Scientist: The target is the regulatory protein RecX from Neisseria gonorrhoeae: MKPQKSLRARAMDILSRQEVSRIGLKRKLAPHAESEEELENVLNEFAERNWQSDLRYAEAYIRSKSRKHGSLRLKQALAQQGIDEKTSRNLLPDRSSEKQAAIAVLRKKFKHPAANLKEKQKQARFLAYRGFDADTVQTALKHAWDENWEDSC

The starting design is an 86-residue minibinder: SNIEKSILSLTRGDQSVTIEIERNLDTGTVMLALNMTKAGFPPNALIAKMPPDITDDKIKEIMEKIIESGKLNDLSEIRKIVKKYQ

Predicted structure:
């Protein structure tokens, strides 16, 4: 008879393929844990060995998502994973990189600058939904189709 | 528990990679952890679960591929390289 995979073996399988937060790992392992003590022991071991790292998770998340999402959405997502605000802030793209991302996603979604107020509001809502703040939204709406624009700050 | 731990290091020019190996002699599980020395990041990221019969020579071959890739600070790319040997 083949034994069931241990909680530790499940954690190793997950972490060998991807970075996960402590909260994320706990959620994935909880249905398979025989006790809270067993679960906490595995989580603590993997954190102590640096096999699990919230810092590496946060970096990977931002690297994956920052081209399509603004800092407001990135911060909210990391907070939901238990990543402290200082760690998140230190990993966020700088303001210039964030503006370039907003311009890029706007140009990909829309073929032309807004021709009227209704279109401008639609474009602004799209960027706000992606988590870009008001200053970044305004910059992108004003400059996305200006080939000579550079961030002057 | 019956765990054998070892470390392999490989240097080519000014590039170096170090892998910690953990062999569970009871289950046959072999885990590789890459020792990362990037500022502000913890070392020893887990990168692979390997076949139980993998040899140190094969692991060194993987380490050579990692160095050749030039992607020493990109865990996603390193995991892709290692996946070819699983």
């Amino acid at each position: 008879m083949k034994p069931q995979k241990s909680l530790r073996a499940r954690a190793m399988d997950i972490l060998s393929r991807q970075e996960v937060s402590r909260i994320g790992l706990k959620r994935k392992l909880a249905p398979h844990a025989e006790s809270e003590e067993e679960l906490e022991n595995v989580l603590n071991e993997f954190a102590e060995r640096n096999w699990q790292s919230d810092l590496r998770y946060a970096e990977a998340y931002i690297r994956s998502k920052s081209r399509k999402h603004g800092s407001l959405r990135l911060k909210q997502a990391l907070a939901q994973q238990g990543i402290d605000e200082k760690t998140s802030r230190n990993l966020l793209p700088d303001r210039s990189s964030e503006k370039q991302a907003a311009i890029a996603v706007l140009r990909k979604k829309f073929k032309h600058p807004a021709a009227n107020l209704k279109e401008k509001q639609k474009q602004a809502r799209f960027l706000a939904y992606r988590g870009f703040d008001a200053d970044t939204v305004q910059t992108a709406l004003k400059h996305a189709w200006d080939e000579n624009w550079e961030d002057s700050c | 528990s019956n765990i054998e731990k070892s470390i392999l290091s490989l240097t080519r020019g000014d590039q170096s990679v170090t892998i910690e190996i953990e062999r569970n002699l009871d289950t046959g599980t072999v885990m590789l952890a890459l020792n990362m020395t990037k500022a502000g990041f913890p070392p020893n990221a887990l990168i692979a679960k390997m076949p139980p019969d993998i040899t140190d020579d094969k692991i060194k071959e993987i380490m050579e591929k990692i160095i050749e890739s030039g992607k020493l600070n990109d865990l996603s790319e390193i995991r892709k390289i290692v996946k070819k040997y699983q």

How does it sit?

Colleague: All structures and outcomes here are computed, not measured, so real binding may differ. The binder lays its sheet against the target, with L46 on a largely nonpolar patch formed by target M12, L15, S16 and W51. Around it, binder E22 pairs with target R8 and R49, binder K49 with target D13, and binder R79, on the second helix, with target E19.

Scientist: What do A45→Y and L46→M do to the binder?

Colleague: Together they are predicted to be very damaging. Both lie on strand 4, where A45 met target R56 and L46 covered the patch. The design cannot be placed reliably, and neither change can be singled out.

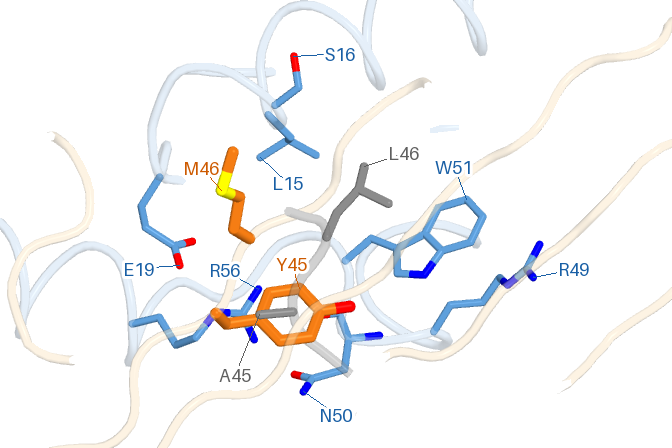
A45→Y and L46→M near target L15, S16, W51 and R56, with old side chains gray, new ones orange and target residues blue. In every panel, a dashed line is a polar contact in that particular model; the text follows the consensus of the predictions, so the two can differ.

Scientist: What about T27→N, N35→I and F41→I?

Colleague: Predicted binding is essentially unchanged. Binder position 41 loses its loop contacts with target L55 and E59, I35 only grazes the target, and position 27 stays clear. The binder shifts, bringing its I47 onto target M12 and L15, which may compensate. The start remains the incumbent.

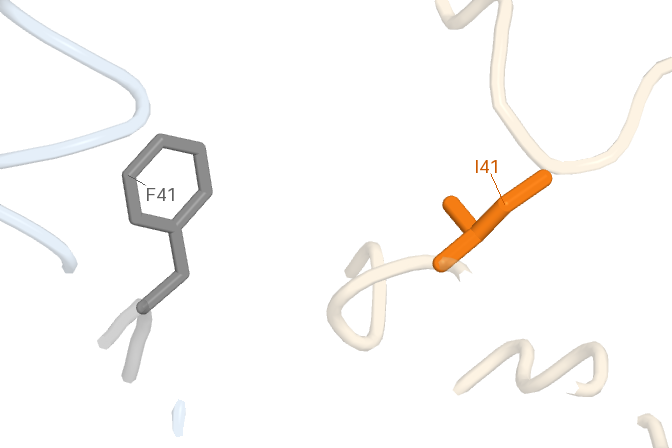
F41→I, with the old binder overlaid on the new pose and no target residue close enough to draw.

Scientist: And A33→E with F41→I?

Colleague: That is expected to be a weaker binder, with no dependable placement. Binder A33, on strand 3, lightly brushed target W51. Since F41→I was tolerated in the previous design, I suspect the charge beside that ring.

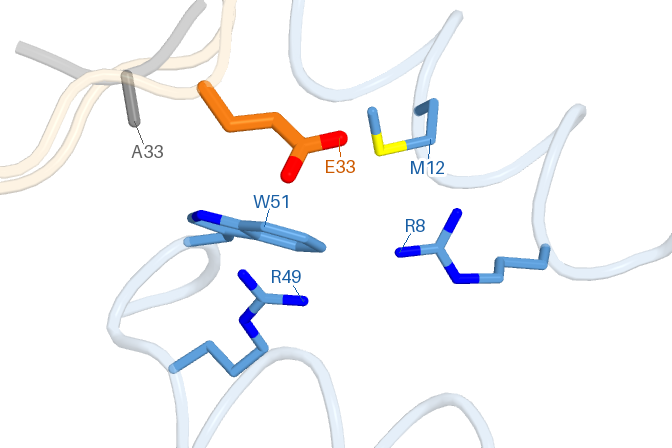
A33→E with target R8, M12, R49 and W51.

Scientist: How does M31→Y fare?

Colleague: It is predicted to be advantageous and becomes the incumbent. On strand 3, methionine rested against target M12. Tyrosine keeps that contact and also reaches target D13, hydrogen bonding to it. A ring with a polar tip seems to suit this boundary, although binder R79 loses its bonds to the target backbone.

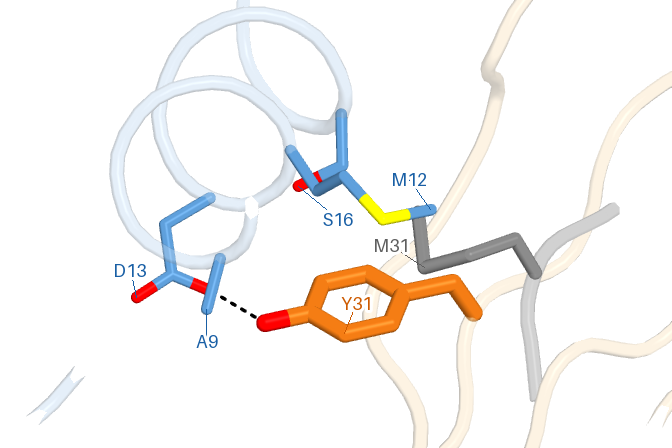
M31→Y with target A9, M12, D13 and S16.

Scientist: What if S9→T is added?

Colleague: It is predicted to be harmless, but brings no gain and is not kept. Neither side chain at this strand 1 position steadily contacts the target.

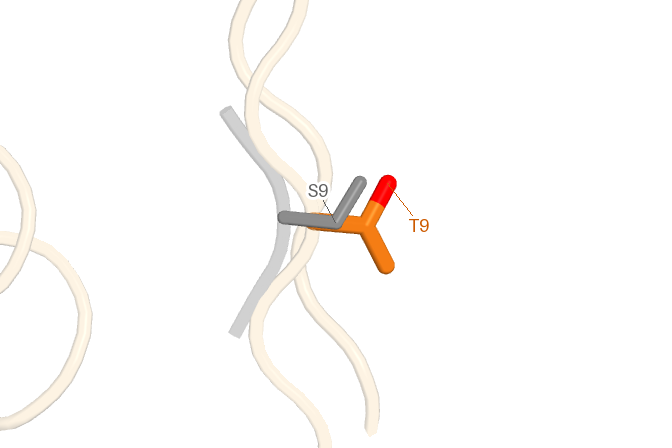
S9→T, with no target residue within drawing range.

Scientist: What about A33→P with I54→A?

Colleague: Predicted binding is sharply reduced, and the placement becomes uncertain. In the incumbent, A33 rests on target W51, while binder I54 sits in a loop off the interface. Proline could distort the strand, or trimming isoleucine could loosen the fold.

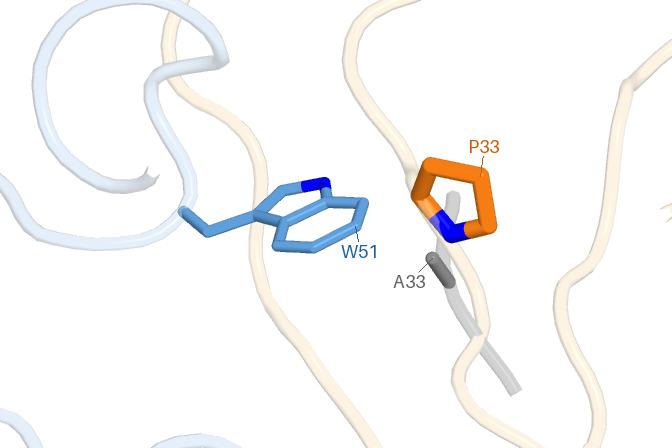
A33→P beside target W51.

Scientist: And A33→P alone?

Colleague: It is predicted to be tolerated, without displacing the incumbent. Proline keeps the contact with target W51 and adds M12, while binder E22 loses its salt bridge to target R49. This points to I54→A, alone or in combination, as the previous design's problem.

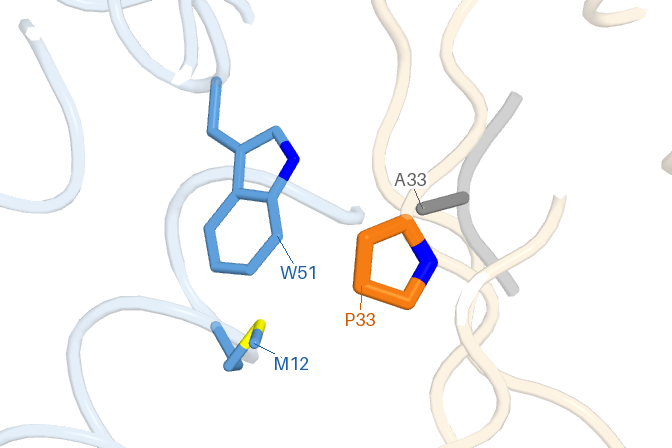
A33→P with target M12 and W51.

Scientist: What does A33→D do?

Colleague: It is computed to be highly unfavorable. Alanine's contact with target W51 gives way to an arrangement too uncertain to read. Burying a carboxylate against that ring probably costs too much lost hydration.

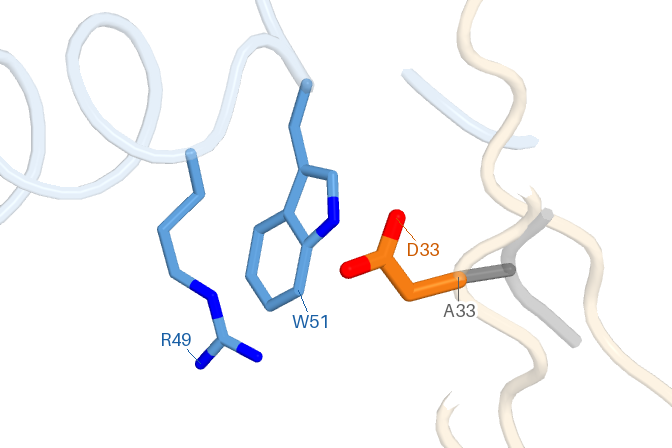
A33→D with target R49 and W51.

Scientist: How about Y31→W?

Colleague: This is expected to be a much weaker binder. Tryptophan still covers target M12 and D13 and adds S16, but the hydrogen bond to D13 disappears. Tyrosine's hydroxyl and fit appear to matter more than ring size.

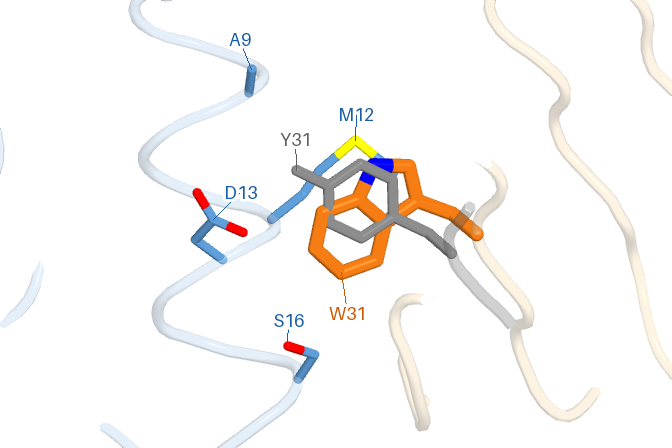
Y31→W with target A9, M12, D13 and S16.

Scientist: And A45→Y by itself?

Colleague: Predicted binding is about the same, so the incumbent stays. Tyrosine leans on target N50 and R56, which alanine only skimmed, and the binder shifts so that its I47 replaces L46 on target M12 and L15. That casts suspicion on L46→M in the earlier pair, though the background differs.

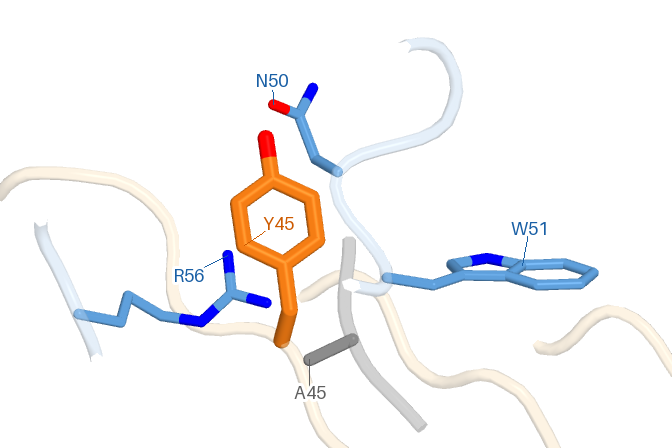
A45→Y with target N50, W51 and R56.

Scientist: What about S6→K, L8→I and A33→P together?

Colleague: Predicted binding is improved, and all three carry forward. Proline again touches target M12 as well as W51. The binder resettles, its E20 meeting target W51 and its N35 hydrogen bonding to target W51 and the R49 backbone. Proline alone was neutral, so the strand 1 changes presumably contribute, though neither has a steady target contact to explain how.

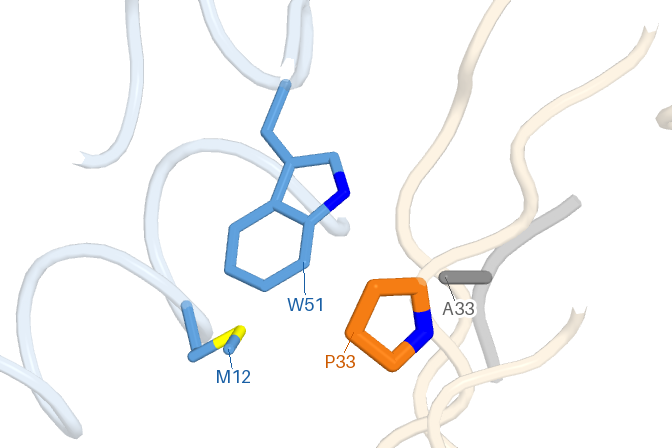
A33→P beside target M12 and W51.

Scientist: What do T11→K, I19→A and N35→Q do?

Colleague: They are predicted to be tolerated, no more, and are dropped. Binder positions 11 and 19 stay off the interface. Glutamine keeps the bond to the target R49 backbone but loses the one to W51, suggesting that bond is dispensable.

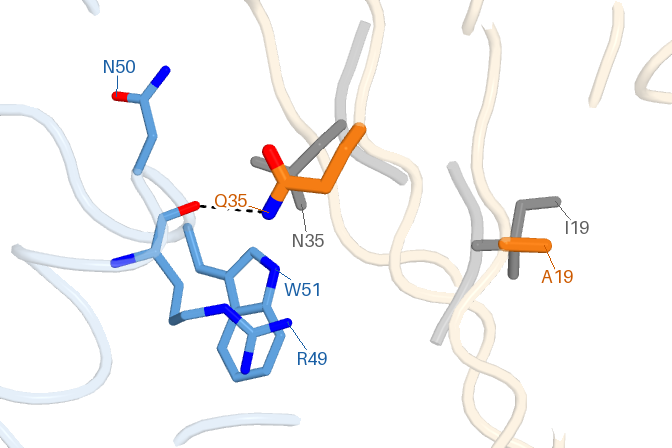
N35→Q and I19→A with target R49, N50 and W51.

Scientist: And E22→Y with I47→S?

Colleague: The pair is predicted to be severely harmful, leaving no trustworthy placement. Binder E22, on strand 2, paired with target R8, while binder I47, on strand 4, covered target M12, L15, S16, F46 and W51. Losing either the charge or the central hydrophobic side chain could explain it.

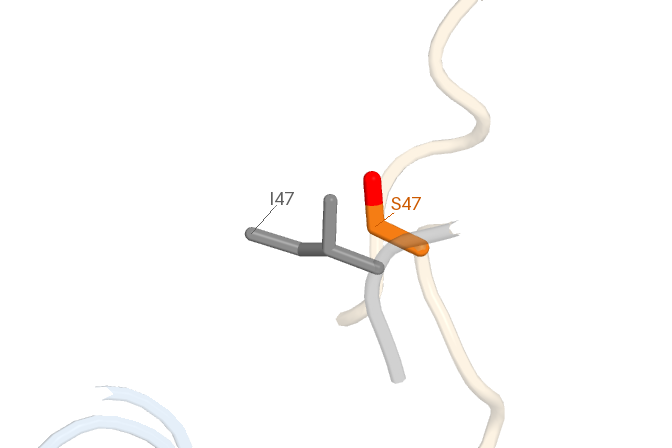
I47→S, with the old binder overlaid on the new pose and no target residue near enough to show.

Scientist: How about I19→A with P33→D?

Colleague: Predicted binding is greatly reduced. Aspartate gains a salt bridge to target R49 and a hydrogen bond to W51, but proline's contact with target M12 goes, as does binder E22's pairing with target R8. I19→A was tolerated in another combination, so the acid is the likelier cause.

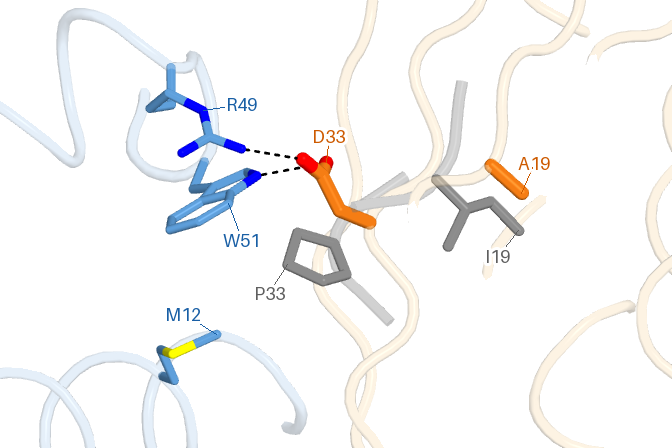
P33→D and I19→A with target M12, R49 and W51.

Scientist: What about N35→K with L75→N?

Colleague: They are predicted to be slightly helpful, making a new incumbent. Lysine gives up both hydrogen bonds that binder N35 made to the target. On helix 2, asparagine bonds to target E19, which leucine hardly reached, and binder R79 regains a bond to the target L15 backbone. That polar match may outweigh the loss, but neither change is isolated.

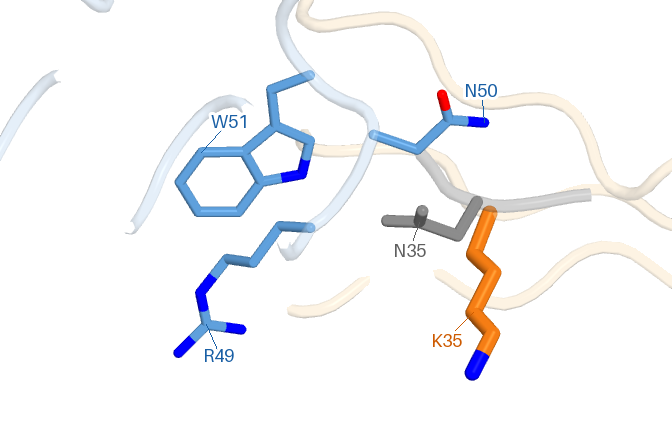
N35→K with target R49, N50 and W51.

Scientist: And A45→T, I47→W and K49→R?

Colleague: That set is computed to be strongly unfavorable, and its position on the target is unresolved. These strand 4 residues met target N50, the nonpolar patch and D13, respectively. Tryptophan may be too bulky for isoleucine's place, though any of the three could contribute.

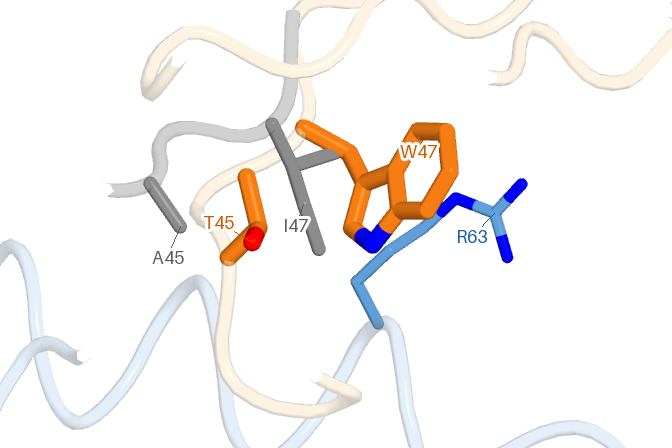
I47→W and A45→T, with the old binder overlaid on the new pose and target R63 drawn.

Scientist: What does N44→W do?

Colleague: It is expected to give a far weaker binder. On strand 4, asparagine only brushed target N50 and R56. Tryptophan lies against R56, but binder R79 loses target Q18 and its salt bridge to E19. Accommodating the ring may disturb more valuable contacts.

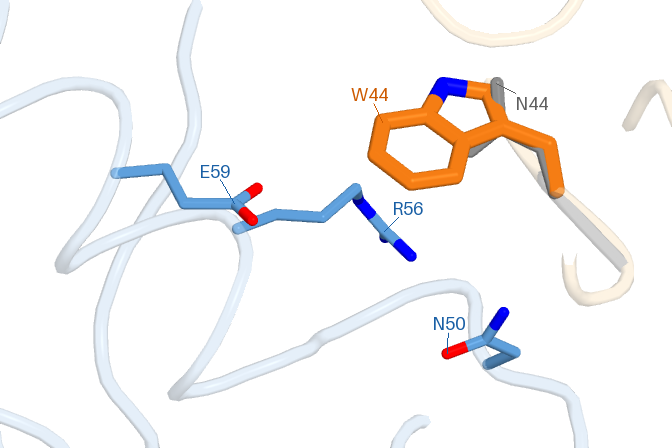
N44→W with target N50, R56 and E59.

Scientist: How about Y31→F, K49→S and N75→K?

Colleague: They are predicted to be very damaging, with no reliable arrangement emerging. The binder loses the hydroxyl that bonded to target A9 and D13 and the charge that paired with D13, and its asparagine partner for target E19 is replaced. Those polar links probably matter, but their shares cannot be separated.

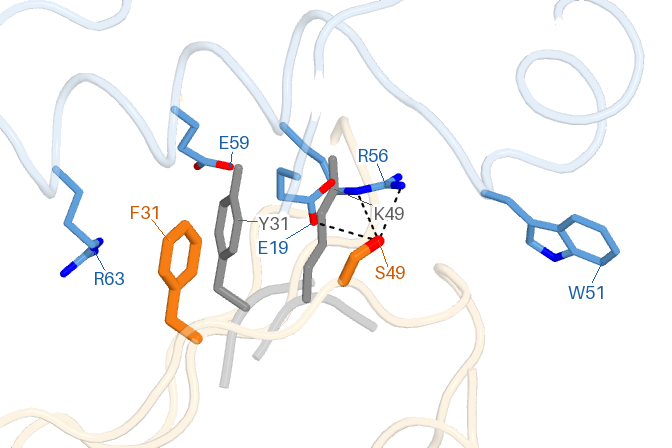
Y31→F and K49→S, with the old binder overlaid on the new pose and target E19, W51, R56, E59 and R63 drawn.

Scientist: Which design is best overall?

Colleague: The one carrying S6→K, L8→I, M31→Y, A33→P, N35→K and L75→N. It has a confidently modelled interface and is expected to be a much stronger binder than the start: SNIEKKIISLTRGDQSVTIEIERNLDTGTVYLPLKMTKAGFPPNALIAKMPPDITDDKIKEIMEKIIESGKLNDNSEIRKIVKKYQ

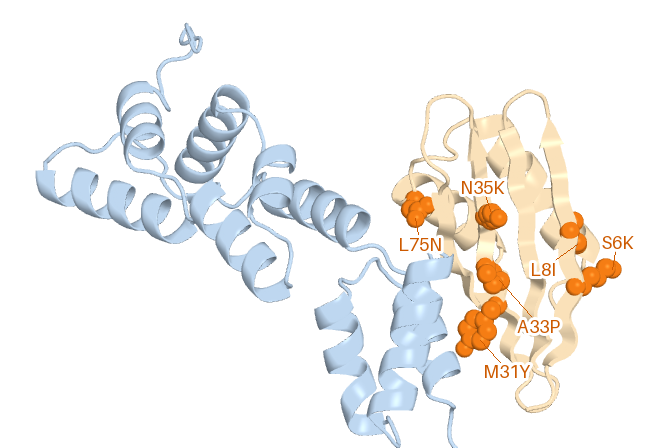
The final complex, with the target pale blue, the binder pale orange and side chains that differ from the start as orange spheres.

Scientist: So what does this target want from a binder?

Colleague: The predictions favor a compact nonpolar center, with binder I47 on target M12, L15, S16 and W51, and a small uncharged residue, alanine or proline, at binder position 33 against W51. At binder position 31 they favor tyrosine, the only change computed to help on its own, which covers target M12 while bonding to D13 and the A9 backbone.

Around that center they favor complementary polar groups: binder E20 and E22 facing target R49 and R8, binder K49 facing target D13, and binder N75 and R79 facing target E19. In the binder, they argue against acids at 33 and tryptophan at 31 or 44. Less certainly, because the changes came in groups, they also discourage resizing I47, trimming I54 and removing the partners of target R8, D13 and E19.